# Interface variants of an antibody Fv against a bacterial anti-sigma factor antagonist

The starting design is an antibody Fv that sits across helices and adjoining loops of its target, a bacterial anti-sigma factor antagonist.

Target: MSVKANVRNDEETIEIEVSGRFDFNVHREFREAYENIDQKIEHPKYIINLGGTDYMDSSALGMLLLLREYAGGNGANIAITKCREEIKEILNISNFHLLFNVESVTH

Starting design: VH: QVELVQSGAEVKKPGESLKISCKGSGYDFTYSSIGWVRQAPGKGLEWMGEIMVYGSYTEYSPSFQGQVTISADKSISTAYLQWSSLKASDTAMYYCARVDFYILAMRYWGQGTLVTVSS VL: DIALTQPASVSGSPGQSITISCTGTSSDGARMVYVSWYQQHPGKAPKLMIYEDSERPSGVSNRFSGSKSGNTASLTISGLQAEDEADYYCSSIQSNGYIFVFGGGTKLTVL

Here is the predicted structure of the unmutated complex.
């Protein structure tokens, strides 16, 4: 329940929703969310929806780096959406906003 | 051919500062994490903490929080472990290790740096 | 916090199988997750032998196997050889925080 993955109607976008704590306890679920997609999508866009996420630590940053490598490294197309301010600050402090398209929630 | 090469052994007196290093090669150091593990003479392994190099984001074991500083310089692929004031109880072997986020374990280890602190 | 308890020593003869246990205990409900095992020969850095409870890295002999049931993990070494004589450490992440914890270590002697 903590991690949900869906292929969007465009069949090119994979949305992964993380609810609650985004930490090492969801490591397998998060990895399987993008590795076990039945549909073969050649260069998918990933949306990581953190709207339900209330905690994130360095293990989650590591999981995001794994996804980035899986998705093509510098060529990866990954957006992080709906972050609460606490989560967005972690992404900003760690400079992950330079590696991922972090969606502005306000303003 | 992933390699972690640590700086050489140190002999120090209590109260002195020290910074030891761990240089990575054969992989993309910038998007990795480096952990530090202590092993006192005749004792077991203790995880001290780690640094995610890209963002300089550190995690410390509660036992070592405030006792040491973990840092990195991505431009030279090097992580550091640093003391501002050594104690005799800091005498130990110190290992760096690459934390592999896929397996959540320390896959590759440096050779160790022996730090001896005695008056 | 979780403490990982291993026997101080274990011994076996060449060709035998032995098992090293690693039991997690805590006062706050923390459990072992992602158990790993490391082999350390004298004067050498630890070597990863098992990760994720039971998986072997490439290059590690299938004589080494790991398992976990409840709060106890086990490393089994079959067909003991002289070079297996070393210290063995279990490691885990705590279920309630990103902290690696090591057991106290087990000295394996091959007689």
């Amino acid at each position: 329940m903590s991690v949900k993955a869906n292929v969007r109607n465009d069949e090119e976008t994979i949305e992964i929703e993380v609810s609650g704590r985004f930490d090492f306890n969801v490591h397998r679920e998060f990895r399987e969310a993008y590795e076990n997609i039945d549909q073969k999508i050649e260069h998918p866009k990933y949306i990581i929806n953190l709207g339900g996420t209330d905690y994130m630590d360095s293990s989650a940053l590591g999981m995001l780096l794994l996804l980035r490598e899986y998705a093509g490294g510098n060529g990866a197309n990954i957006a992080i959406t709906k972050c609460r301010e606490e989560i967005k600050e972690i992404l900003n402090i760690s400079n992950f906003h330079l590696l991922f398209n972090v969606e502005s929630v306000t303003h | 051919q992933v390699e972690l090469v640590q700086s050489g052994a140190e002999v120090k007196k209590p109260g002195e500062s020290l910074k030891i290093s761990c240089k990575g090669s054969g992989y993309d150091f910038t998007y990795s994490s480096i952990g530090w593990v202590r092993q006192a003479p005749g004792k077991g392994l203790e995880w001290m903490g780690e640094i995610m190099v890209y963002g300089s984001y550190t995690e410390y074991s509660p036992s070592f929080q405030g006792q040491v500083t973990i840092s990195a310089d991505k431009s030279i692929s090097t992580a550091y472990l640093q003391w501002s004031s050594l104690k005799a109880s800091d005498t130990a072997m110190y290992y760096c290790a690459r934390v592999d986020f896929y397996i959540l374990a320390m896959r590759y280890w440096g050779q160790g740096t022996l730090v001896t602190v005695s008056s | 916090d979780i403490a990982l308890t291993q026997p101080a020593s274990v011994s076996g003869s060449p060709g035998q199988s032995i098992t090293i246990s690693c039991t997690g205990t805590s006062s706050d409900g923390a459990r072992m997750v992602y158990v790993s095992w490391y082999q350390q020969h004298p004067g050498k850095a630890p070597k990863l032998m098992i990760y994720e409870d039971s998986e072997r890295p490439s290059g590690v002999s299938n004589r080494f196997s790991g398992s976990k049931s409840g709060n106890t993990a086990s490393l089994t070494i079959s067909g003991l050889q002289a070079e297996d004589e070393a210290d063995y450490y279990c490691s885990s992440i705590q279920s309630n925080g990103y902290i690696f914890v090591f057991g106290g270590g087990t000295k394996l002697t091959v007689l």

All structures and binding outcomes here are computed predictions, and none comes from an experiment. Numbering is sequential along each chain. Antibody residues are marked VH or VL, and unmarked residues belong to the target.

CDR-H1 and CDR-H2 cover a hydrophobic patch formed by L61, L65, F96 and L99. CDR-H3 lies against H27, R31, G62 and L66, while VL gathers around F24 and forms a salt bridge with R28. Each design is made from and compared with the current lead, initially the starting design.

## 1. VH G55→H

VH G55 in CDR-H2 only grazes I93 and S94. With histidine here, the design ranks far lower, and no reliable bound arrangement emerges. The loop may lack room for a side chain or need a backbone shape that glycine allows.

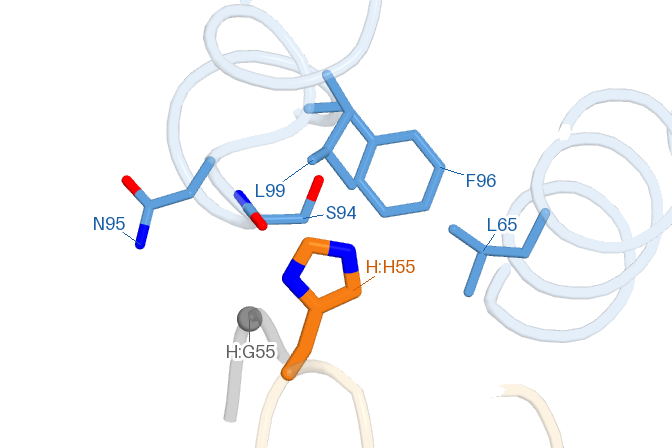
VH G55→H near S94, N95 and F96, with the old residue in gray, the new one in orange and target residues in blue. Throughout, dashed lines are the polar contacts of just the one model drawn; the text goes by what most predictions agree on, which may be fewer bonds.

## 2. VH F101→V

VH F101 in CDR-H3 rests on G62 and L66, and its backbone hydrogen-bonds to H27. Valine leaves the ranking about level and is not retained. All these contacts persist, suggesting that a smaller hydrophobic side chain suffices.

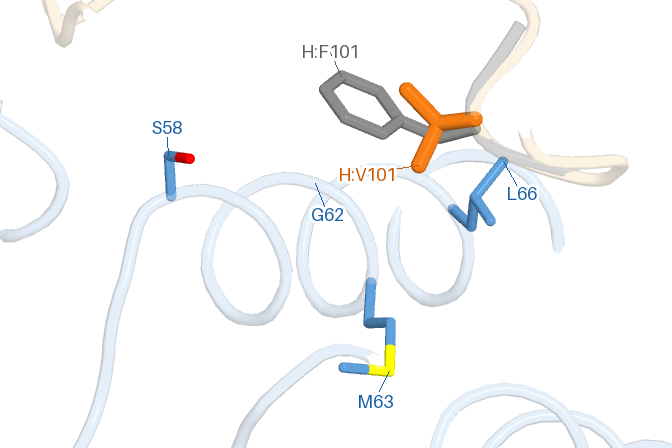
VH F101→V beside target G62, M63 and L66.

## 3. VL Y98→R

VL Y98 in CDR-L3 lies against F24 and S59. The calculation shows no clear preference between arginine and tyrosine, so the current lead stands. Arginine keeps only the S59 contact, while VH F101 gains one with L65 that may offset the loss.

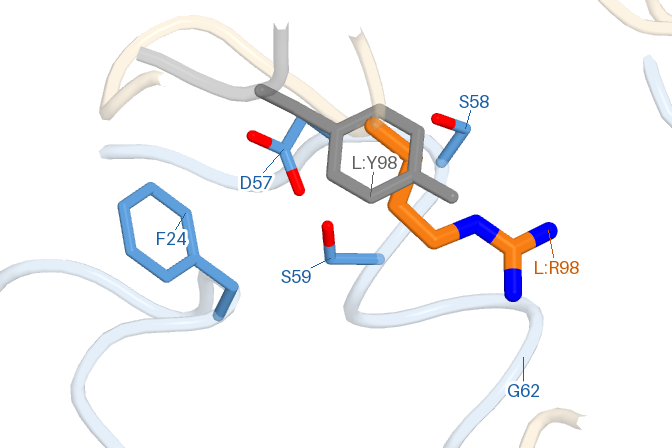
VL Y98→R with target F24, D57 and S59.

## 4. VH Y54→R

VH Y54 in CDR-H2 touches N95, F96 and L99 and hydrogen-bonds to the N95 backbone. Arginine is strongly disfavored by the calculation. The Fv can no longer be placed with confidence, plausibly because a charged group suits this largely nonpolar surface poorly.

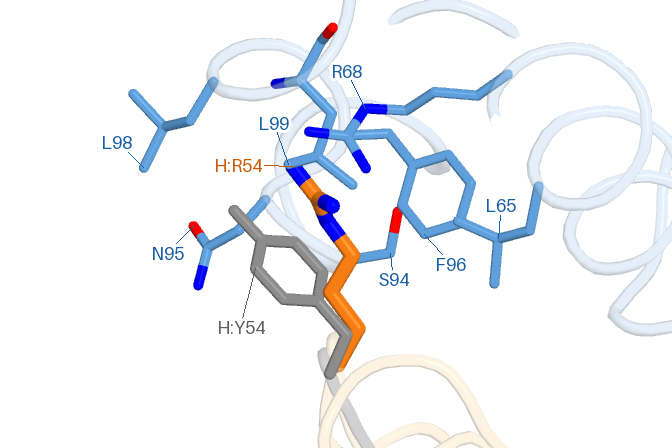
VH Y54→R overlaid on the pose of the current lead, near target N95, F96 and L99.

## 5. VH Y102→T

VH Y102 in CDR-H3 contacts R31 and L66, with hydrogen bonds from its side chain to E35 and from its backbone to H27 and R31. The threonine design is comparable by the score and is set aside. Only the H27 bond survives, but VH Y57 now reaches I90 and S94, and VL Y34 bonds to the F24 backbone, perhaps compensating.

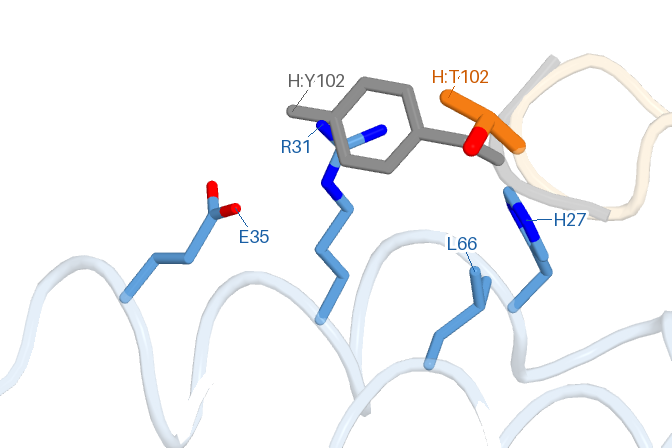
VH Y102→T among target H27, R31, E35 and L66.

## 6. VH Y54→M

Methionine replaces the ring of VH Y54, which covers N95, F96 and L99. This design is a poorer predicted binder. Methionine touches N95, L98 and L99 but gives up F96 and the hydrogen bond. A nonpolar chain apparently fills part of tyrosine's role, which would explain why it costs less than arginine.

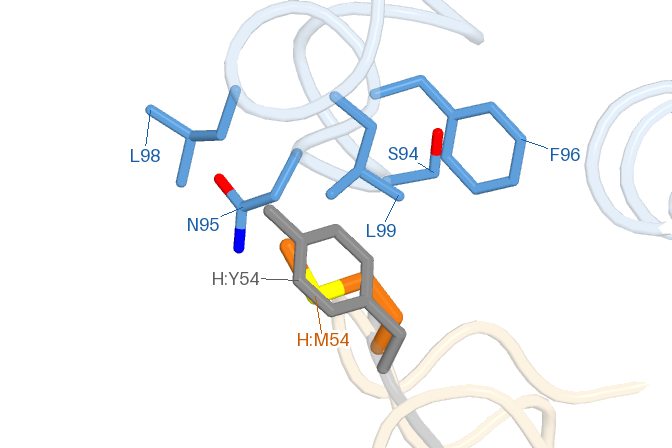
VH Y54→M next to target N95, F96, L98 and L99.

## 7. VH Y31→R

VH Y31 in CDR-H1 leans on L99. The change to arginine is far inferior by the score. With no dependable model of the complex, the cause is uncertain, though lost hydrophobic contact and a positive charge near target R68 could both contribute.

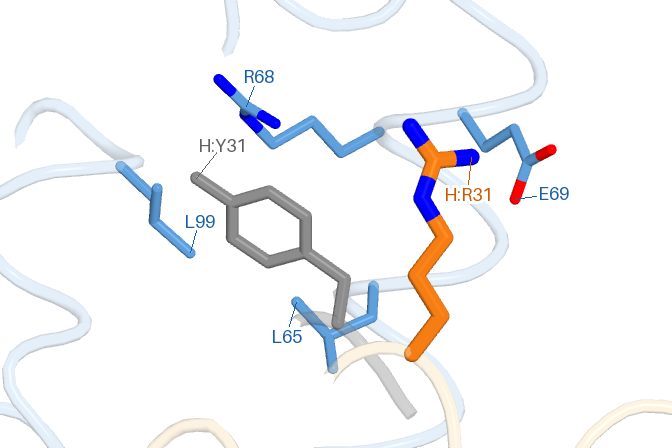
VH Y31→R with target L65, R68, E69 and L99.

## 8. VH Y57→G

VH Y57 in CDR-H2 covers S58 and L61. When it becomes glycine, the modelled interface deteriorates. The position makes no lasting contact, and VH E59 stops packing against S58. A new contact between VH Y31 and L65 seems insufficient to replace the ring.

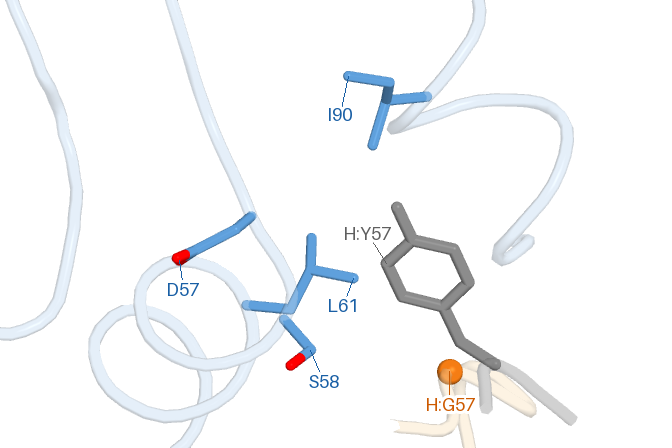
VH Y57→G near target S58, L61 and I90.

## 9. VH M52→L

VH M52 in CDR-H2 sits against L61, L65 and F96. Leucine is favored by the calculation, and this design becomes the current lead. Leucine meets the same residues, while VH E50 gains a hydrogen bond to S58 and VH Y57 extends to I90 and S94. The branched, less flexible side chain may seat the loop more snugly.

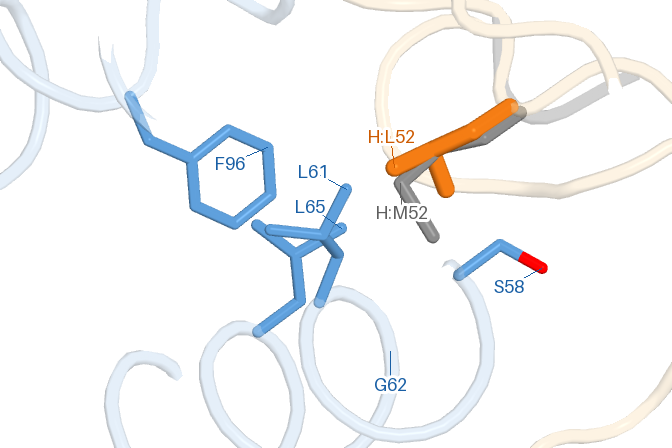
VH M52→L facing target L61, L65 and F96.

## 10. VL Y34→H

In the current lead, VL Y34 of CDR-L1 contacts H27. The histidine design ranks higher, and the change is carried forward. The H27 contact remains, so local packing does not explain the result. Elsewhere, VH E50 loses its bond to S58, and VH E59 is no longer close to the like-charged D57, which may relieve repulsion.

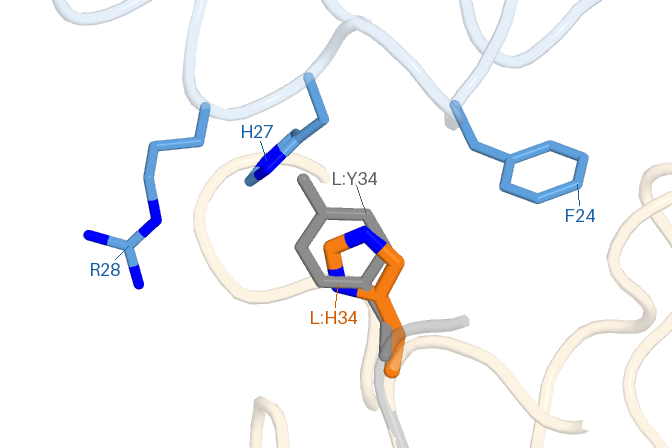
VL Y34→H beside target F24, H27 and R28.

## 11. VL I93→W

VL I93 in CDR-L3 touches F24. Tryptophan gives a better predicted binder, which takes over as the current lead. Its broad ring also meets F24 and probably covers it more fully. VH F101 now reaches F24 too, VL Y98 contacts D57, and VH E59 bonds to the S58 backbone, although VL H34 loses contact with H27.

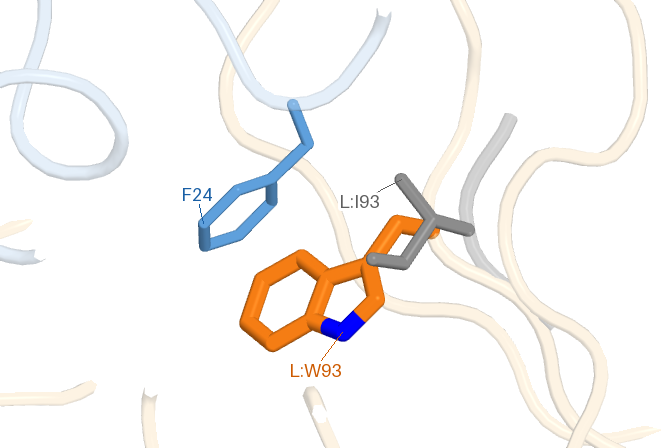
VL I93→W and target F24.

## 12. VH Y57→D

VH Y57 now spans S58, L61, I90 and S94. With aspartate, the modelled interface deteriorates sharply. Aspartate keeps L61 and hydrogen-bonds to S94 but loses S58 and I90. VH L52 also loses F96, and VH E59 its bond to the S58 backbone. Together with the glycine result, this suggests a need for bulk, with a possible further penalty for charge beside L61.

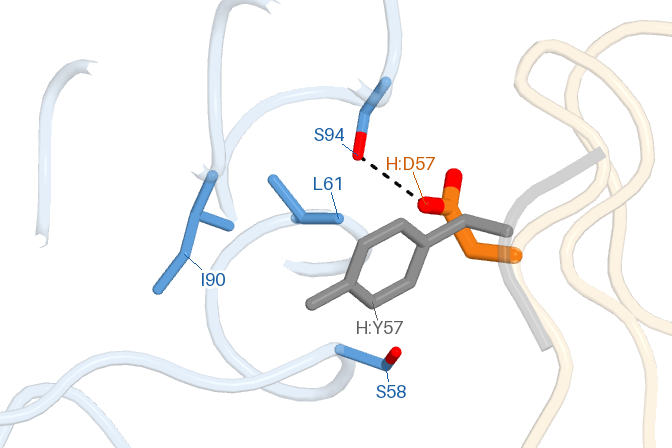
VH Y57→D among target S58, L61, I90 and S94.

## 13. VL G97→K

VL G97 in CDR-L3 makes only glancing contact with R21, Y55 and D57. Lysine ranks about equally and is not adopted. It remains just as peripheral, which probably explains the tolerance. The VL N96 backbone gains a hydrogen bond to R21, while VL E52 loses a salt bridge with R31.

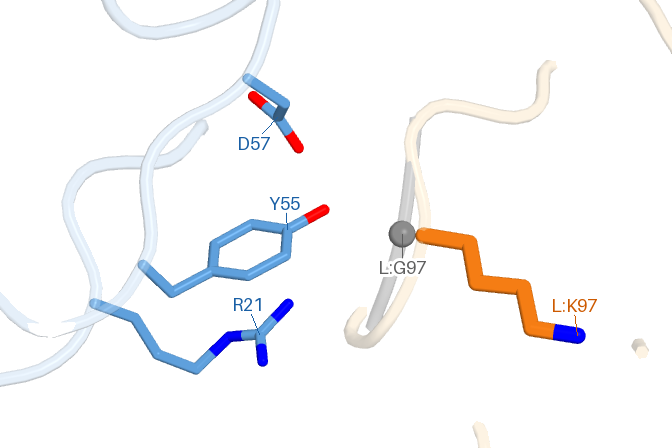
VL G97→K near target R21, Y55 and D57.

## 14. VH F101→N

VH F101 lies against F24, G62 and L66 in the current lead, with its backbone bonded to H27. Asparagine yields a much poorer predicted binder. It keeps all but the F24 contact, and neighboring VH Y102 loses its backbone bond to H27. Since valine is tolerated, albeit in the starting design, polarity is a likelier cause than size.

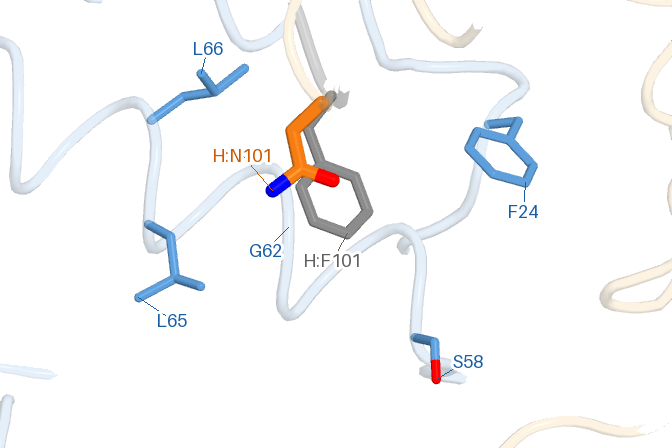
VH F101→N with target F24, G62 and L66.

## 15. VH Y102→I

VH Y102 rests on R31 and L66 and bonds to H27 through its backbone. Isoleucine makes little difference to the score, and tyrosine stays. Only the L66 contact remains, and the salt bridge from VL E52 to R31 disappears. As with threonine, tyrosine's contacts appear dispensable.

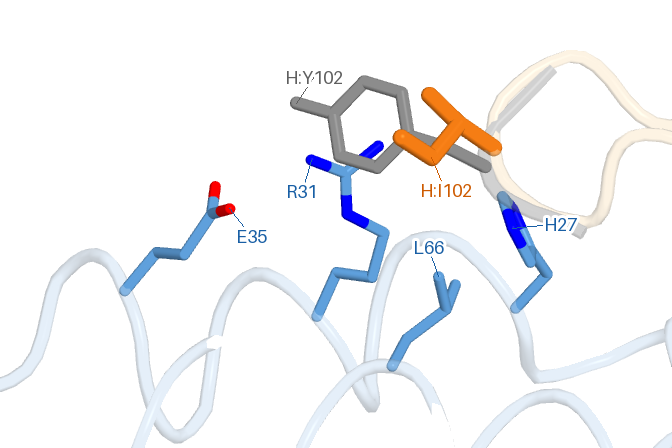
VH Y102→I beside target H27, R31 and L66.

## The final design and what the target favors

The best design combines VH M52→L + VL Y34→H + VL I93→W. It ranks far higher than the starting design, and its interface is predicted with confidence.

Final design: VH: QVELVQSGAEVKKPGESLKISCKGSGYDFTYSSIGWVRQAPGKGLEWMGEILVYGSYTEYSPSFQGQVTISADKSISTAYLQWSSLKASDTAMYYCARVDFYILAMRYWGQGTLVTVSS VL: DIALTQPASVSGSPGQSITISCTGTSSDGARMVHVSWYQQHPGKAPKLMIYEDSERPSGVSNRFSGSKSGNTASLTISGLQAEDEADYYCSSWQSNGYIFVFGGGTKLTVL

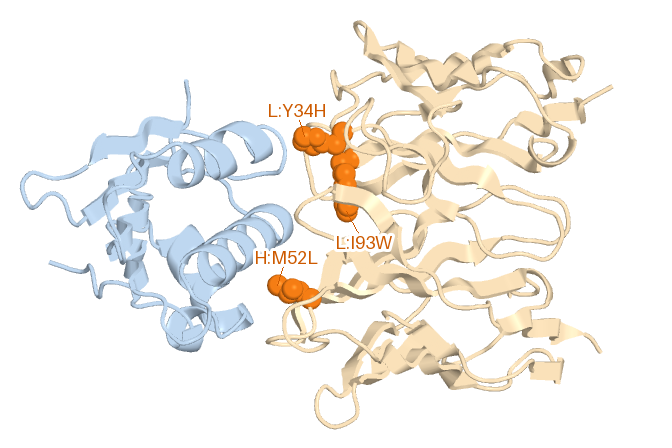
The final complex, with the target in pale blue, the Fv in pale orange and the side chains of VH M52→L + VL Y34→H + VL I93→W as orange spheres.

The predictions favor nonpolar and aromatic coverage of two regions. On the patch around L61, L65, F96 and L99, they prefer leucine at VH 52 and tyrosines at VH 31, 54 and 57, with glycine kept at VH 55. Around F24 and L66, they prefer tryptophan at VL 93, a hydrophobic side chain at VH 101, and histidine at VL 34, which bonds to the F24 backbone in the final model. Polar contacts from VH E59 to S58, VL S95 to N25, and VL E52 to R28 and R31 complete the modelled interface, though no design tests them directly.

VH 102, VL 97 and VL 98 accept the substitutions tried without clear gain or loss. The changes to avoid, by these predictions, are charged or non-aromatic replacements for the tyrosines on the hydrophobic patch, bulk at VH 55, and a polar side chain at VH 101.